# Reading side-chain swaps in a minibinder for a DUF1934 protein

The target is a DUF1934 domain-containing protein: MTAITINLTSKITQENESETFTKQIPGKMTEENGITRISYDEEEAISVKMLLKEDELIIRRGADKNNYSFMKFVPGEKESCRYVVEGRQMDMVSVTNLLEYVTQEDGSRKLRVEYDLFNGLYLIGNYTVTLIFT

The starting design is a 94-residue minibinder: SKEEEKAAQAKRAAELEAELLDILARLREVAEAEGDEEVLAEIDLVIELIERIHERAGEIGGLGVGEALFIFIGAYRNLLRYMQRQHEERQRRQ

In silico complex, binder last:
């Protein structure tokens, strides 16, 4: 398990309006047998864990077993999402447009996922989440 | 400067919160007109959630808070549009 510094950028676009959220967070990483695991903590004791395989990213975010969000991203696929904030659950669907994991020229790692998020038949927005870490 | 960045983030979070509260207020009006008690109860729960988030965000740097507010804006805007259309159709058939 390796200590890393994560530069996290989230860009959300809804109806031609865009918001970008950026944070630098200490985290941990392991890589074994083609599986990359990333973890970091958010405020309020919220743990974020990511599991990356060849063409699949799973993100679990939460405080405990009952208050967690779960997202699975497979390129070109529609997936059910469990999104929970402060005990409020929203069941949504994601469609993954891009999943990329590369080592950059400076040796840092870049994990990027782009997806559309829906509640029922209605688009909530387009999300791009980028982690750059060493 | 870091102080300027924190102030800008706090201002943006407040703007997002105000936008969500406006959407919820408009949604409440339609829900009241339709007698939709489930939506009225949901609005109250979301307002309570916003108050808890605000009380905890002494320093606006939490990436999840801004993201959550923006997601809720999208979701409740969609619900508002749906309910407005249903209300308008009901009025038209009378």
């Amino acid at each position: 398990m390796t200590a890393i510094t994560i530069n996290l950028t989230s860009k959300i676009t809804q109806e031609n309006e865009s918001e970008t959220f950026t944070k630098q967070i200490p985290g941990k990483m392991t890589e074994e047998n083609g599986i990359t695991r990333i973890s970091y903590d958010e405020e309020e004791a919220i743990s974020v864990k990511m599991l990356l395989k060849e063409d699949e990213l799973i993100i679990r975010r939460g405080a405990d077993k009952n208050n967690y969000s779960f997202m699975k991203f497979v390129p070109g696929e529609k997936e059910s999402c469990r999104y929970v904030v402060e005990g409020r659950q929203m069941d949504m669907v994601s469609v993954t447009n891009l999943l990329e994991y590369v080592t950059q020229e400076d040796g840092s790692r870049k994990l990027r996922v782009e997806y559309d998020l829906f509640n029922g038949l209605y688009l909530i927005g387009n999300y791009t989440v980028t982690l750059i870490f060493t | 400067s870091k102080e300027e960045e924190k102030a800008a983030q706090a201002k943006r979070a407040a703007e997002l919160e105000a936008e969500l509260l406006d959407i919820l207020a408009r949604l409440r009006e339609v829900a009241e007109a339709e007698g939709d008690e489930e939506v009225l109860a949901e609005i109250d729960l979301v307002i309570e959630l916003i108050e808890r988030i605000h009380e905890r965000a002494g320093e606006i740097g939490g990436l999840g808070v801004g993201e959550a507010l923006f997601i809720f804006i999208g979701a409740y805007r969609n619900l508002l549009r749906y309910m407005q259309r249903q209300h308008e159709e009901r009025q038209r058939r009378q």

Every structure and effect described here rests on computer prediction rather than measurement.

## 1. G64F

Binder G64, in helix 3, only grazes target E42 and R61. Would G64F be a step backward for this binder?

No, it is a predicted step forward, and this mutant becomes the working design. The new ring rests against target R61 and V85, probably filling space that glycine, with no side chain, leaves empty.

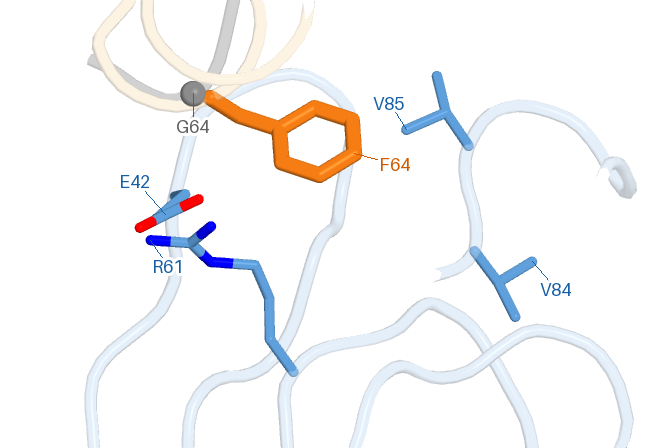
G64F is shown with target E42, R61, V84 and V85, with the old residue in gray, the new in orange and the target's in blue. Throughout, dashed lines are the polar contacts of just the one model drawn; the text goes by what most predictions agree on, which may be fewer bonds.

## 2. F70H+A75I

In helix 3, binder F70 lies against target I12, Q14 and E19, with a backbone hydrogen bond to Q14, while binder A75 touches target M90. After F70H+A75I, does the binder hold the target more or less tightly?

More tightly, the prediction suggests, and both swaps are kept. H70 retains the backbone bond, contacts target I12 and F21, and adds hydrogen bonds to Q14 and E19. I75 meets target N119 and I124. Either the polar pairing or the larger hydrophobic side chain could be responsible.

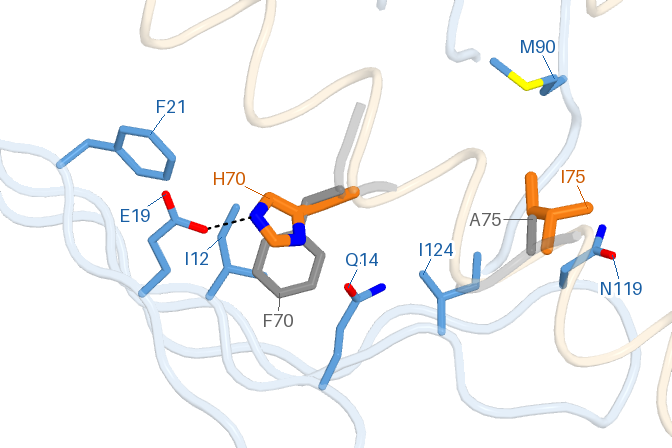
F70H+A75I is shown with target I12, Q14, E19, F21, M90, N119 and I124.

## 3. E67G

Binder E67, in helix 3, leans on target Y83. Is it true that E67G would favor binding over the working design?

No, predicted binding is about the same, so E67 stays. Glycine hardly reaches Y83, and binder H70 loses a hydrogen bond to target Q14. The glutamate apparently brings little net benefit here.

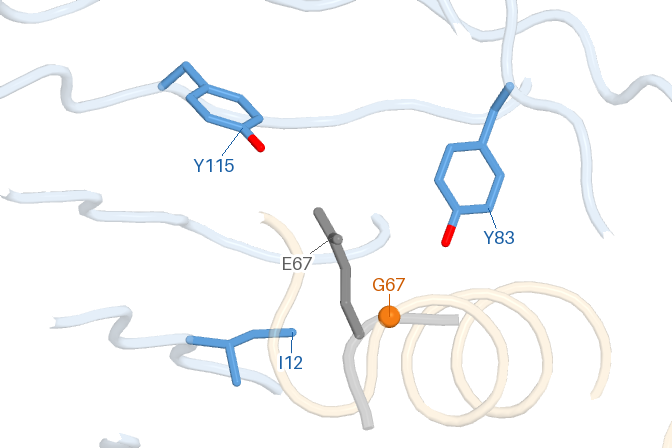
E67G is shown with target I12, Y83 and Y115.

## 4. H70R

Binder H70 touches target I12 and F21 and hydrogen-bonds to Q14 and E19. Would H70R be expected to raise or lower binding?

Raise it, most likely, and R70 joins the working design. Arginine keeps the I12 contact and the backbone bond to Q14, and forms a salt bridge with target E19. Its long stem and positive tip plausibly suit a patch with a hydrophobic residue beside an acid. Elsewhere, binder E5, I60 and G62 gain contacts with target K23, N67 and E43, respectively.

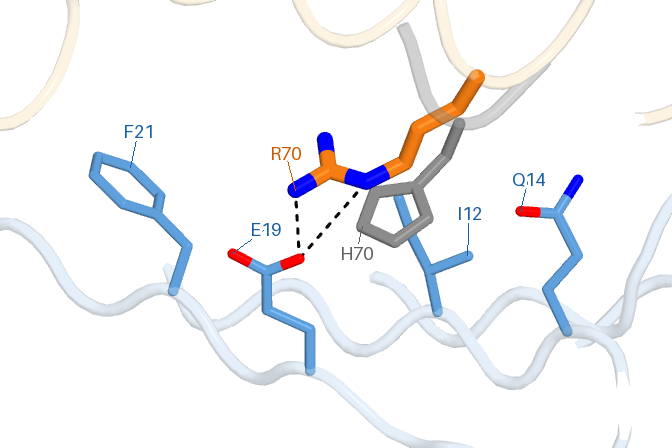
H70R is shown with target I12, Q14, E19 and F21.

## 5. Q9K+L49D

Binder Q9, in helix 1, brushes target E43, and binder L49, in helix 2, rests on target R88. Does Q9K+L49D disrupt association with the target?

Yes, predicted association weakens, and neither swap is kept. K9 still scarcely meets E43, while D49 stays against R88 and forms a salt bridge with it. Binder L63 loses contact with target E42. Stripping water from the aspartate may cost more than the bridge repays, though the two swaps cannot be judged separately.

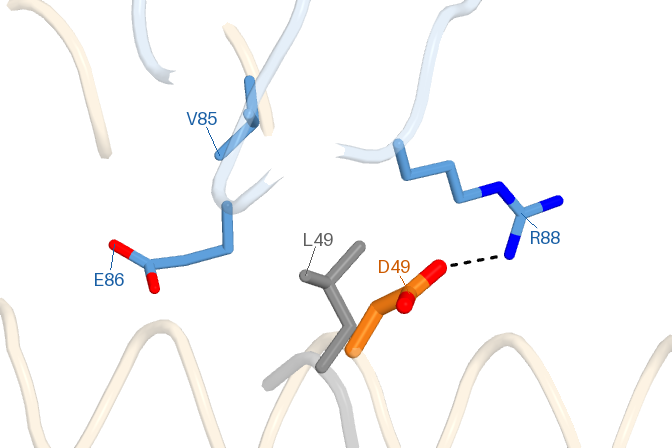
L49D is shown with target V85, E86 and R88.

## 6. E67D

Binder E67 now forms a salt bridge with target R61, and both touches and hydrogen-bonds to target Y83. Would E67D set the binder back?

No, modelled binding improves, and D67 is carried forward. The shorter acid keeps the bridge but lets go of Y83, while binder F72 gains contact with target V85. Aspartate may let its neighbors settle more comfortably, but the contacts offer no clear explanation.

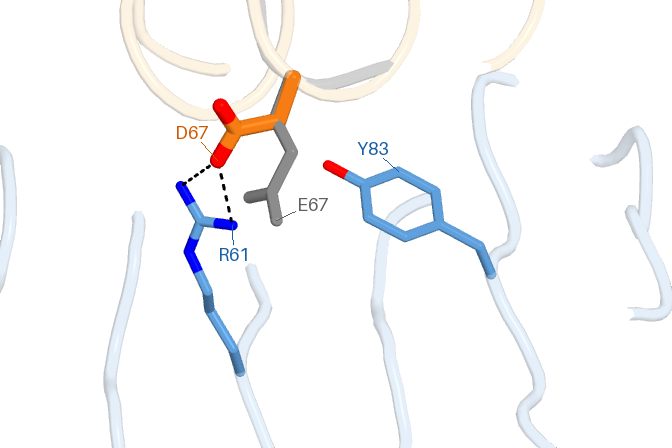
E67D is shown with target R61 and Y83.

## 7. G66I+F72M

In helix 3, binder G66 has no lasting contact with the target, while binder F72 lies against target V85, R88 and M90. After G66I+F72M, is binding tighter or looser?

Tighter, by prediction, and both swaps enter the working design. I66 also lacks a steady partner, and M72 touches only M90, so the contacts do not explain the gain. Replacing glycine might stabilize the helix, or flexible methionine might fit more easily than a ring.

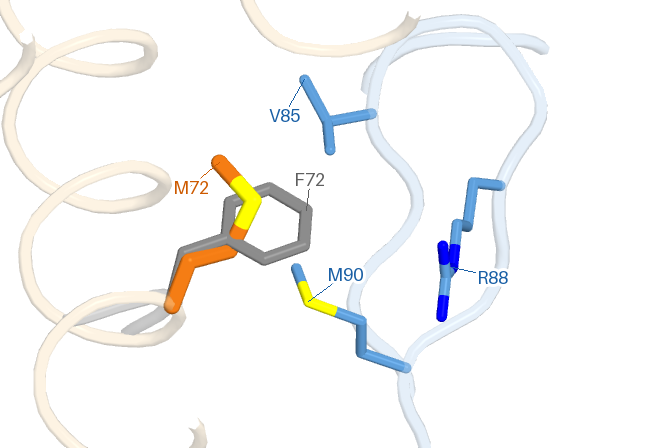
F72M is shown with target V85, R88 and M90.

## 8. R12H

Binder R12, in helix 1, lies along target E19 and forms a salt bridge with it. Is it fair to say that R12H would favor binding?

No, computed binding is essentially unaffected, and R12 remains. Histidine still touches E19 and trades the bridge for a hydrogen bond. That may suffice because binder R70 already offers this acid a positive partner.

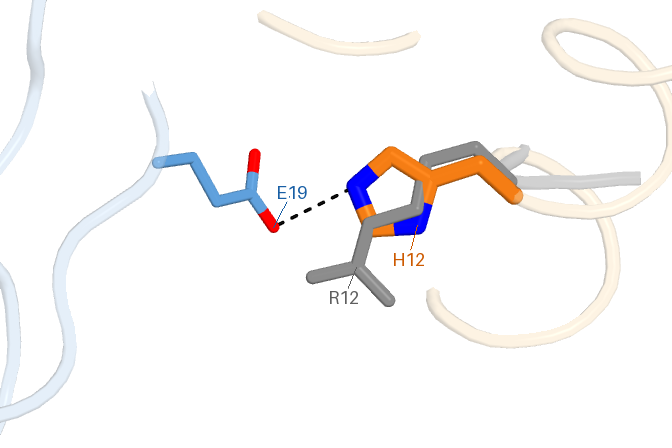
R12H is shown with target E19.

## 9. K2E+D67G

Binder K2, in helix 1, forms a salt bridge with target E44, as binder D67 does with target R61. Should K2E+D67G raise or lower binding relative to the working design?

Probably neither, since predicted binding holds level, and the mutant is set aside. Both bridges disappear: E2 finds no stable partner, and G67 only skims target Y83. Neither bridge seems essential, which cautions against crediting the earlier gain from aspartate to charge alone.

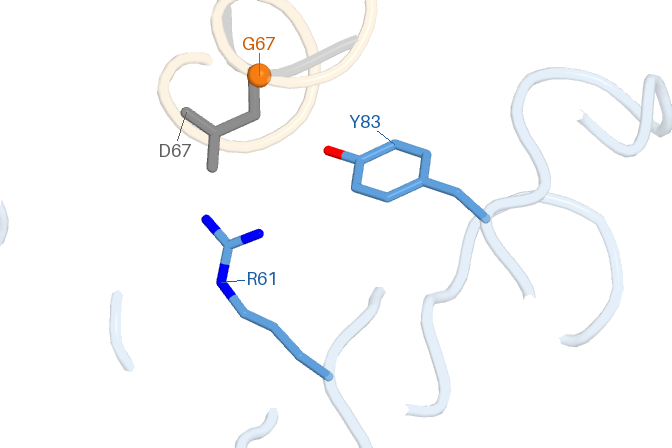
D67G is shown with target R61 and Y83.

## 10. V46Q+G62H

Binder V46, in helix 2, is just within reach of target R88, and binder G62, in helix 3, makes a backbone hydrogen bond to target E43. Does V46Q+G62H interfere with association?

No, modelled association is much the same, and the working design stands. Q46 remains marginal, and H62 keeps the backbone bond, which needs no particular side chain. Binder K6, M72 and N78 lose contacts with target E44, M90 and L123, respectively, at little apparent cost.

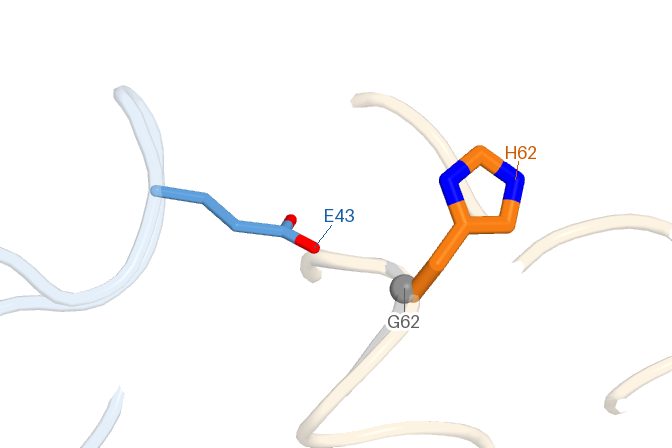
G62H is shown with target E43.

## 11. F64Y

Binder F64 now nestles among target I46, R61, N67, Y68 and Y83. Would F64Y be a step backward?

No, the prediction is more like standing still, so F64 stays. Tyrosine keeps most of those neighbors, exchanges R61 for V85, and hydrogen-bonds to the backbone of target Y68 and V84. The ring probably does the work, with the hydroxyl's new bonds merely replacing those it would make to water.

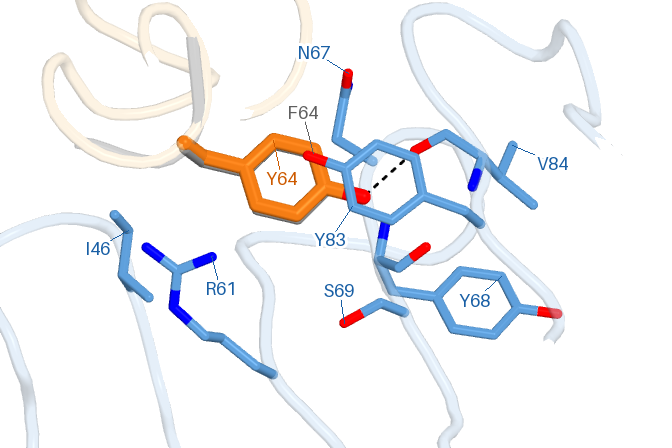
F64Y is shown with target I46, R61, N67, Y68, Y83 and V84.

## 12. D67N+A68Q

In helix 3, binder D67 pairs with target R61, and binder A68 sits against target V85. After D67N+A68Q, does the binder hold on more or less firmly?

Less firmly, according to the prediction, and both swaps are dropped. The new asparagine gives up the salt bridge and hydrogen-bonds to target Y83. Q68 still touches V85 and bonds to target N67. Binder I60 loses target N67 and E86, and binder F64 loses target Y68, although salt bridges form elsewhere. Since glycine is tolerated at binder position 67, crowding by glutamine is a plausible cause, but it is not tested alone.

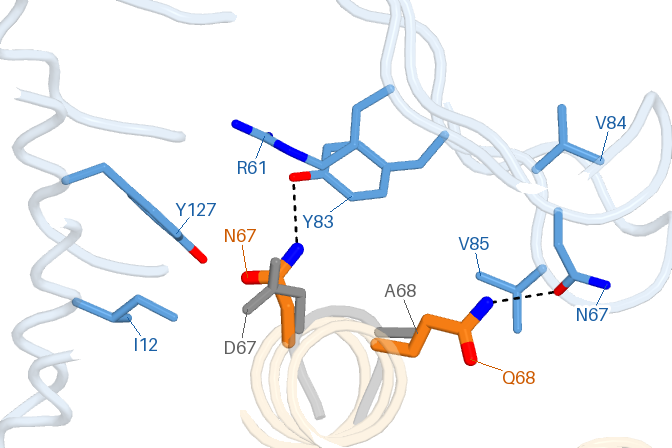
D67N+A68Q is shown with target R61, N67, Y83 and V85.

## 13. N78Y

Binder N78, in helix 3, touches target Y122 and hydrogen-bonds to the backbone of target L123. Is it true that N78Y would favor binding?

No, it is predicted to disfavor binding, and N78 is retained. Tyrosine keeps the Y122 contact but not the hydrogen bond. Binder E5 and I60 lose their target contacts, and binder E19 nears the like-charged target E17. Mutant 10 loses the same L123 bond harmlessly, so the likelier problem is a bulky ring shifting the binder.

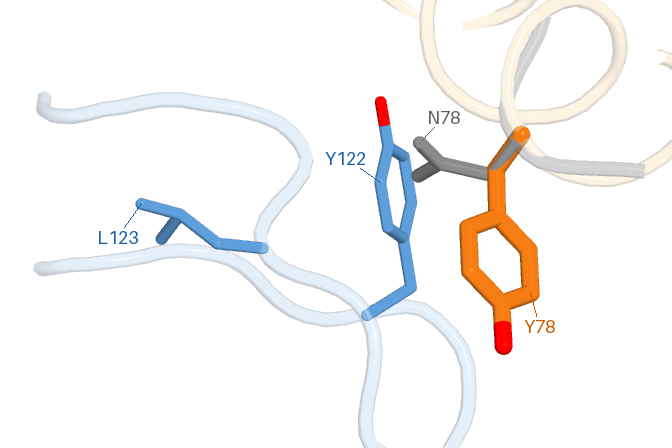
N78Y is shown with target Y122 and L123.

## 14. E42W+I60V

In helix 2, binder E42 forms a salt bridge with target R88, and binder I60 presses against target N67 and E86. Would E42W+I60V be expected to raise or lower binding?

Lower it, most likely, so the working design is unchanged. W42 makes no lasting target contact, and V60 reaches only N67. Binder R56 gains a bridge to target D64, while binder R52 comes close to the likewise positive target R88. Reduced packing or charge repulsion could each contribute.

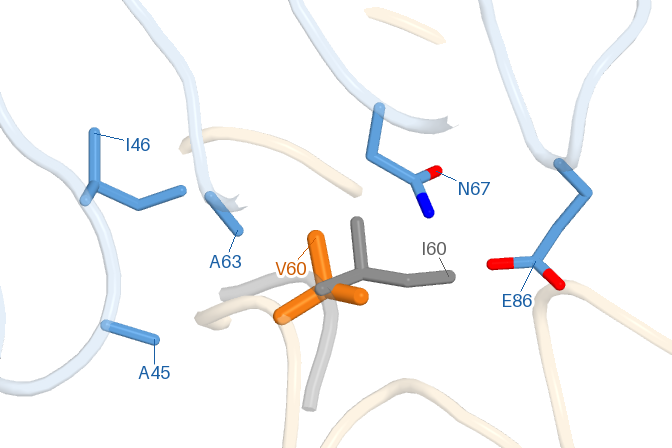
I60V is shown with target A45, I46, A63, N67 and E86.

## 15. E5D

Binder E5, in helix 1, makes a salt bridge with target K23. Does E5D disrupt association?

No, computed association is about the same, and E5 stays. The shorter aspartate no longer holds K23, suggesting that this bridge is worth little, as is common for charge pairs exposed to water.

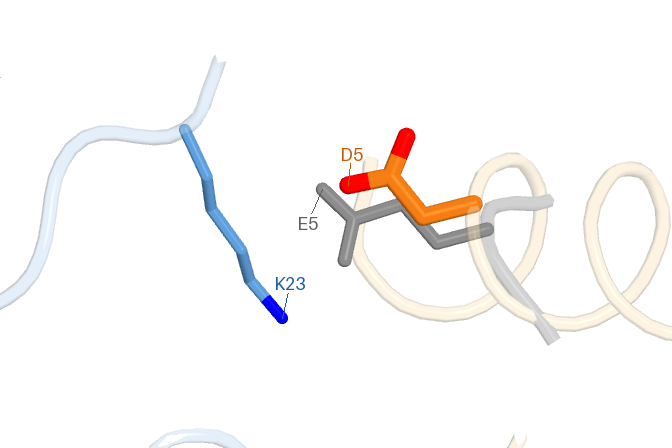
E5D is shown with target K23.

## 16. E42I

In the working design, binder E42 still pairs with target R88. Would E42I lose ground?

No, predicted binding neither loses nor gains, and the swap is not adopted. Isoleucine has no steady target partner, and binder I71 slips off target M90. The bridge appears dispensable, so the decline in mutant 14 more likely reflects I60V, tryptophan's bulk or both.

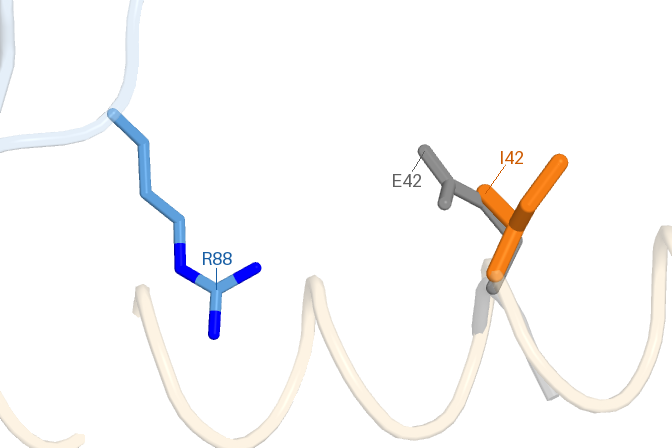
E42I is shown with target R88.

## 17. R70W+I75S

Binder R70 touches target I12, hydrogen-bonds to Q14 and forms a salt bridge with target E19, while binder I75 rests on target N119. After R70W+I75S, is binding stronger or weaker?

Apparently neither in the prediction, so R70 and I75 remain. W70 covers target I12, Q14 and E19, keeps the backbone bond and hydrogen-bonds to that glutamate. S75 hydrogen-bonds to N119, and binder R77 to Q14. These contacts may substitute for the old ones, or one swap may offset the other.

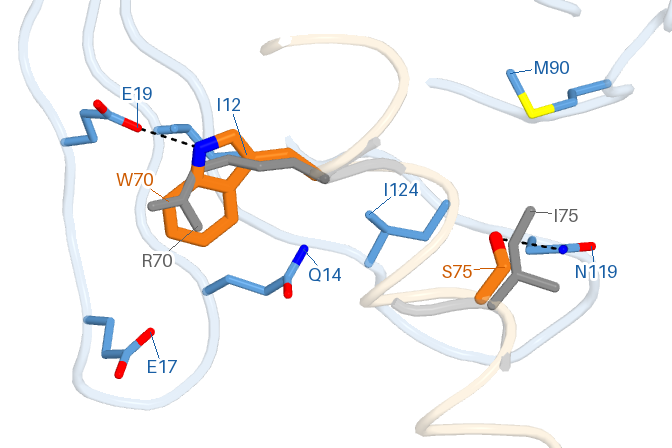
R70W+I75S is shown with target I12, Q14, E19 and N119.

## 18. R77K

Binder R77, in helix 3, lies against target E15. Is it true that R77K would favor binding?

No, modelled binding is effectively unchanged, and R77 stays. Lysine forms a salt bridge with E15, while binder N78 loses its bond to the backbone of target L123. Either positive side chain seems adequate beside this acid.

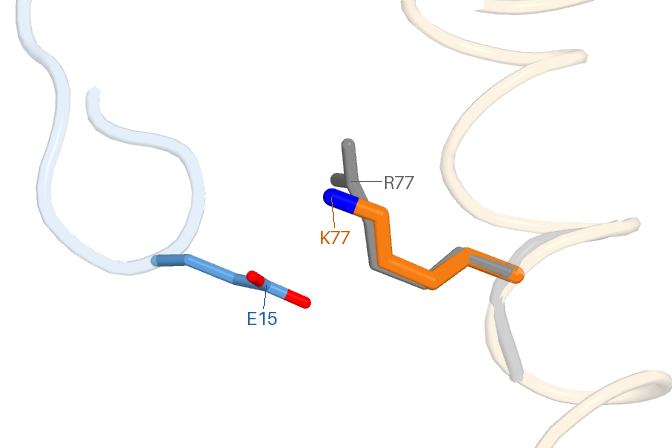
R77K is shown with target E15.

## What this target wants from a binder

The best design is mutant 7, which carries G64F+G66I+E67D+F70R+F72M+A75I relative to the start: SKEEEKAAQAKRAAELEAELLDILARLREVAEAEGDEEVLAEIDLVIELIERIHERAGEIGGLFVIDALRIMIGIYRNLLRYMQRQHEERQRRQ

It is predicted to bind far better than the starting design, and its interface is modelled with confidence.

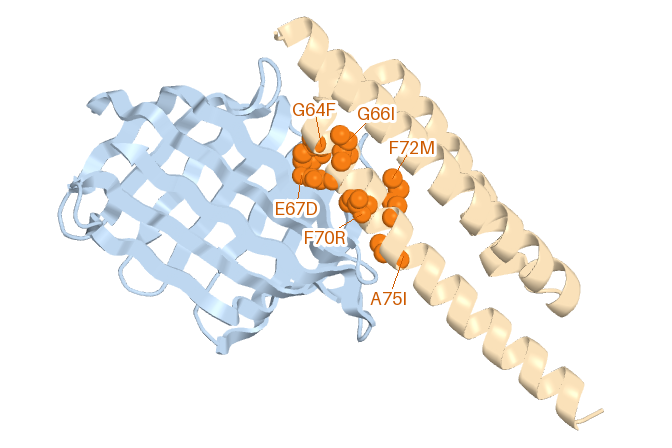
The final complex is shown with the target in pale blue, the binder in pale orange and side chains that differ from the start as orange spheres.

The predictions favor an interface built on binder helix 3, where every retained swap lies. The clearest preferences are an aromatic ring at position 64, among target I46, R61, Y68 and Y83, and a side chain at 70 that both covers target I12 and bonds to target E19, as arginine does. Aspartate is preferred to glutamate at 67, though its salt bridge appears optional. Binder I66, M72 and I75 belong to favorable pairs of swaps, so their individual worth is uncertain. Binder I71, never varied, supplies hydrophobic contact with target Y83, M90, M92 and L117.

The predictions disfavor tyrosine in place of the compact N78. With less certainty, because the swaps come paired, they also argue against putting an acid at binder position 49, enlarging A68 or trimming I60. Several salt bridges from helices 1 and 2 can go with little predicted effect, so a close fit along helix 3 appears to matter more than extra charge pairs.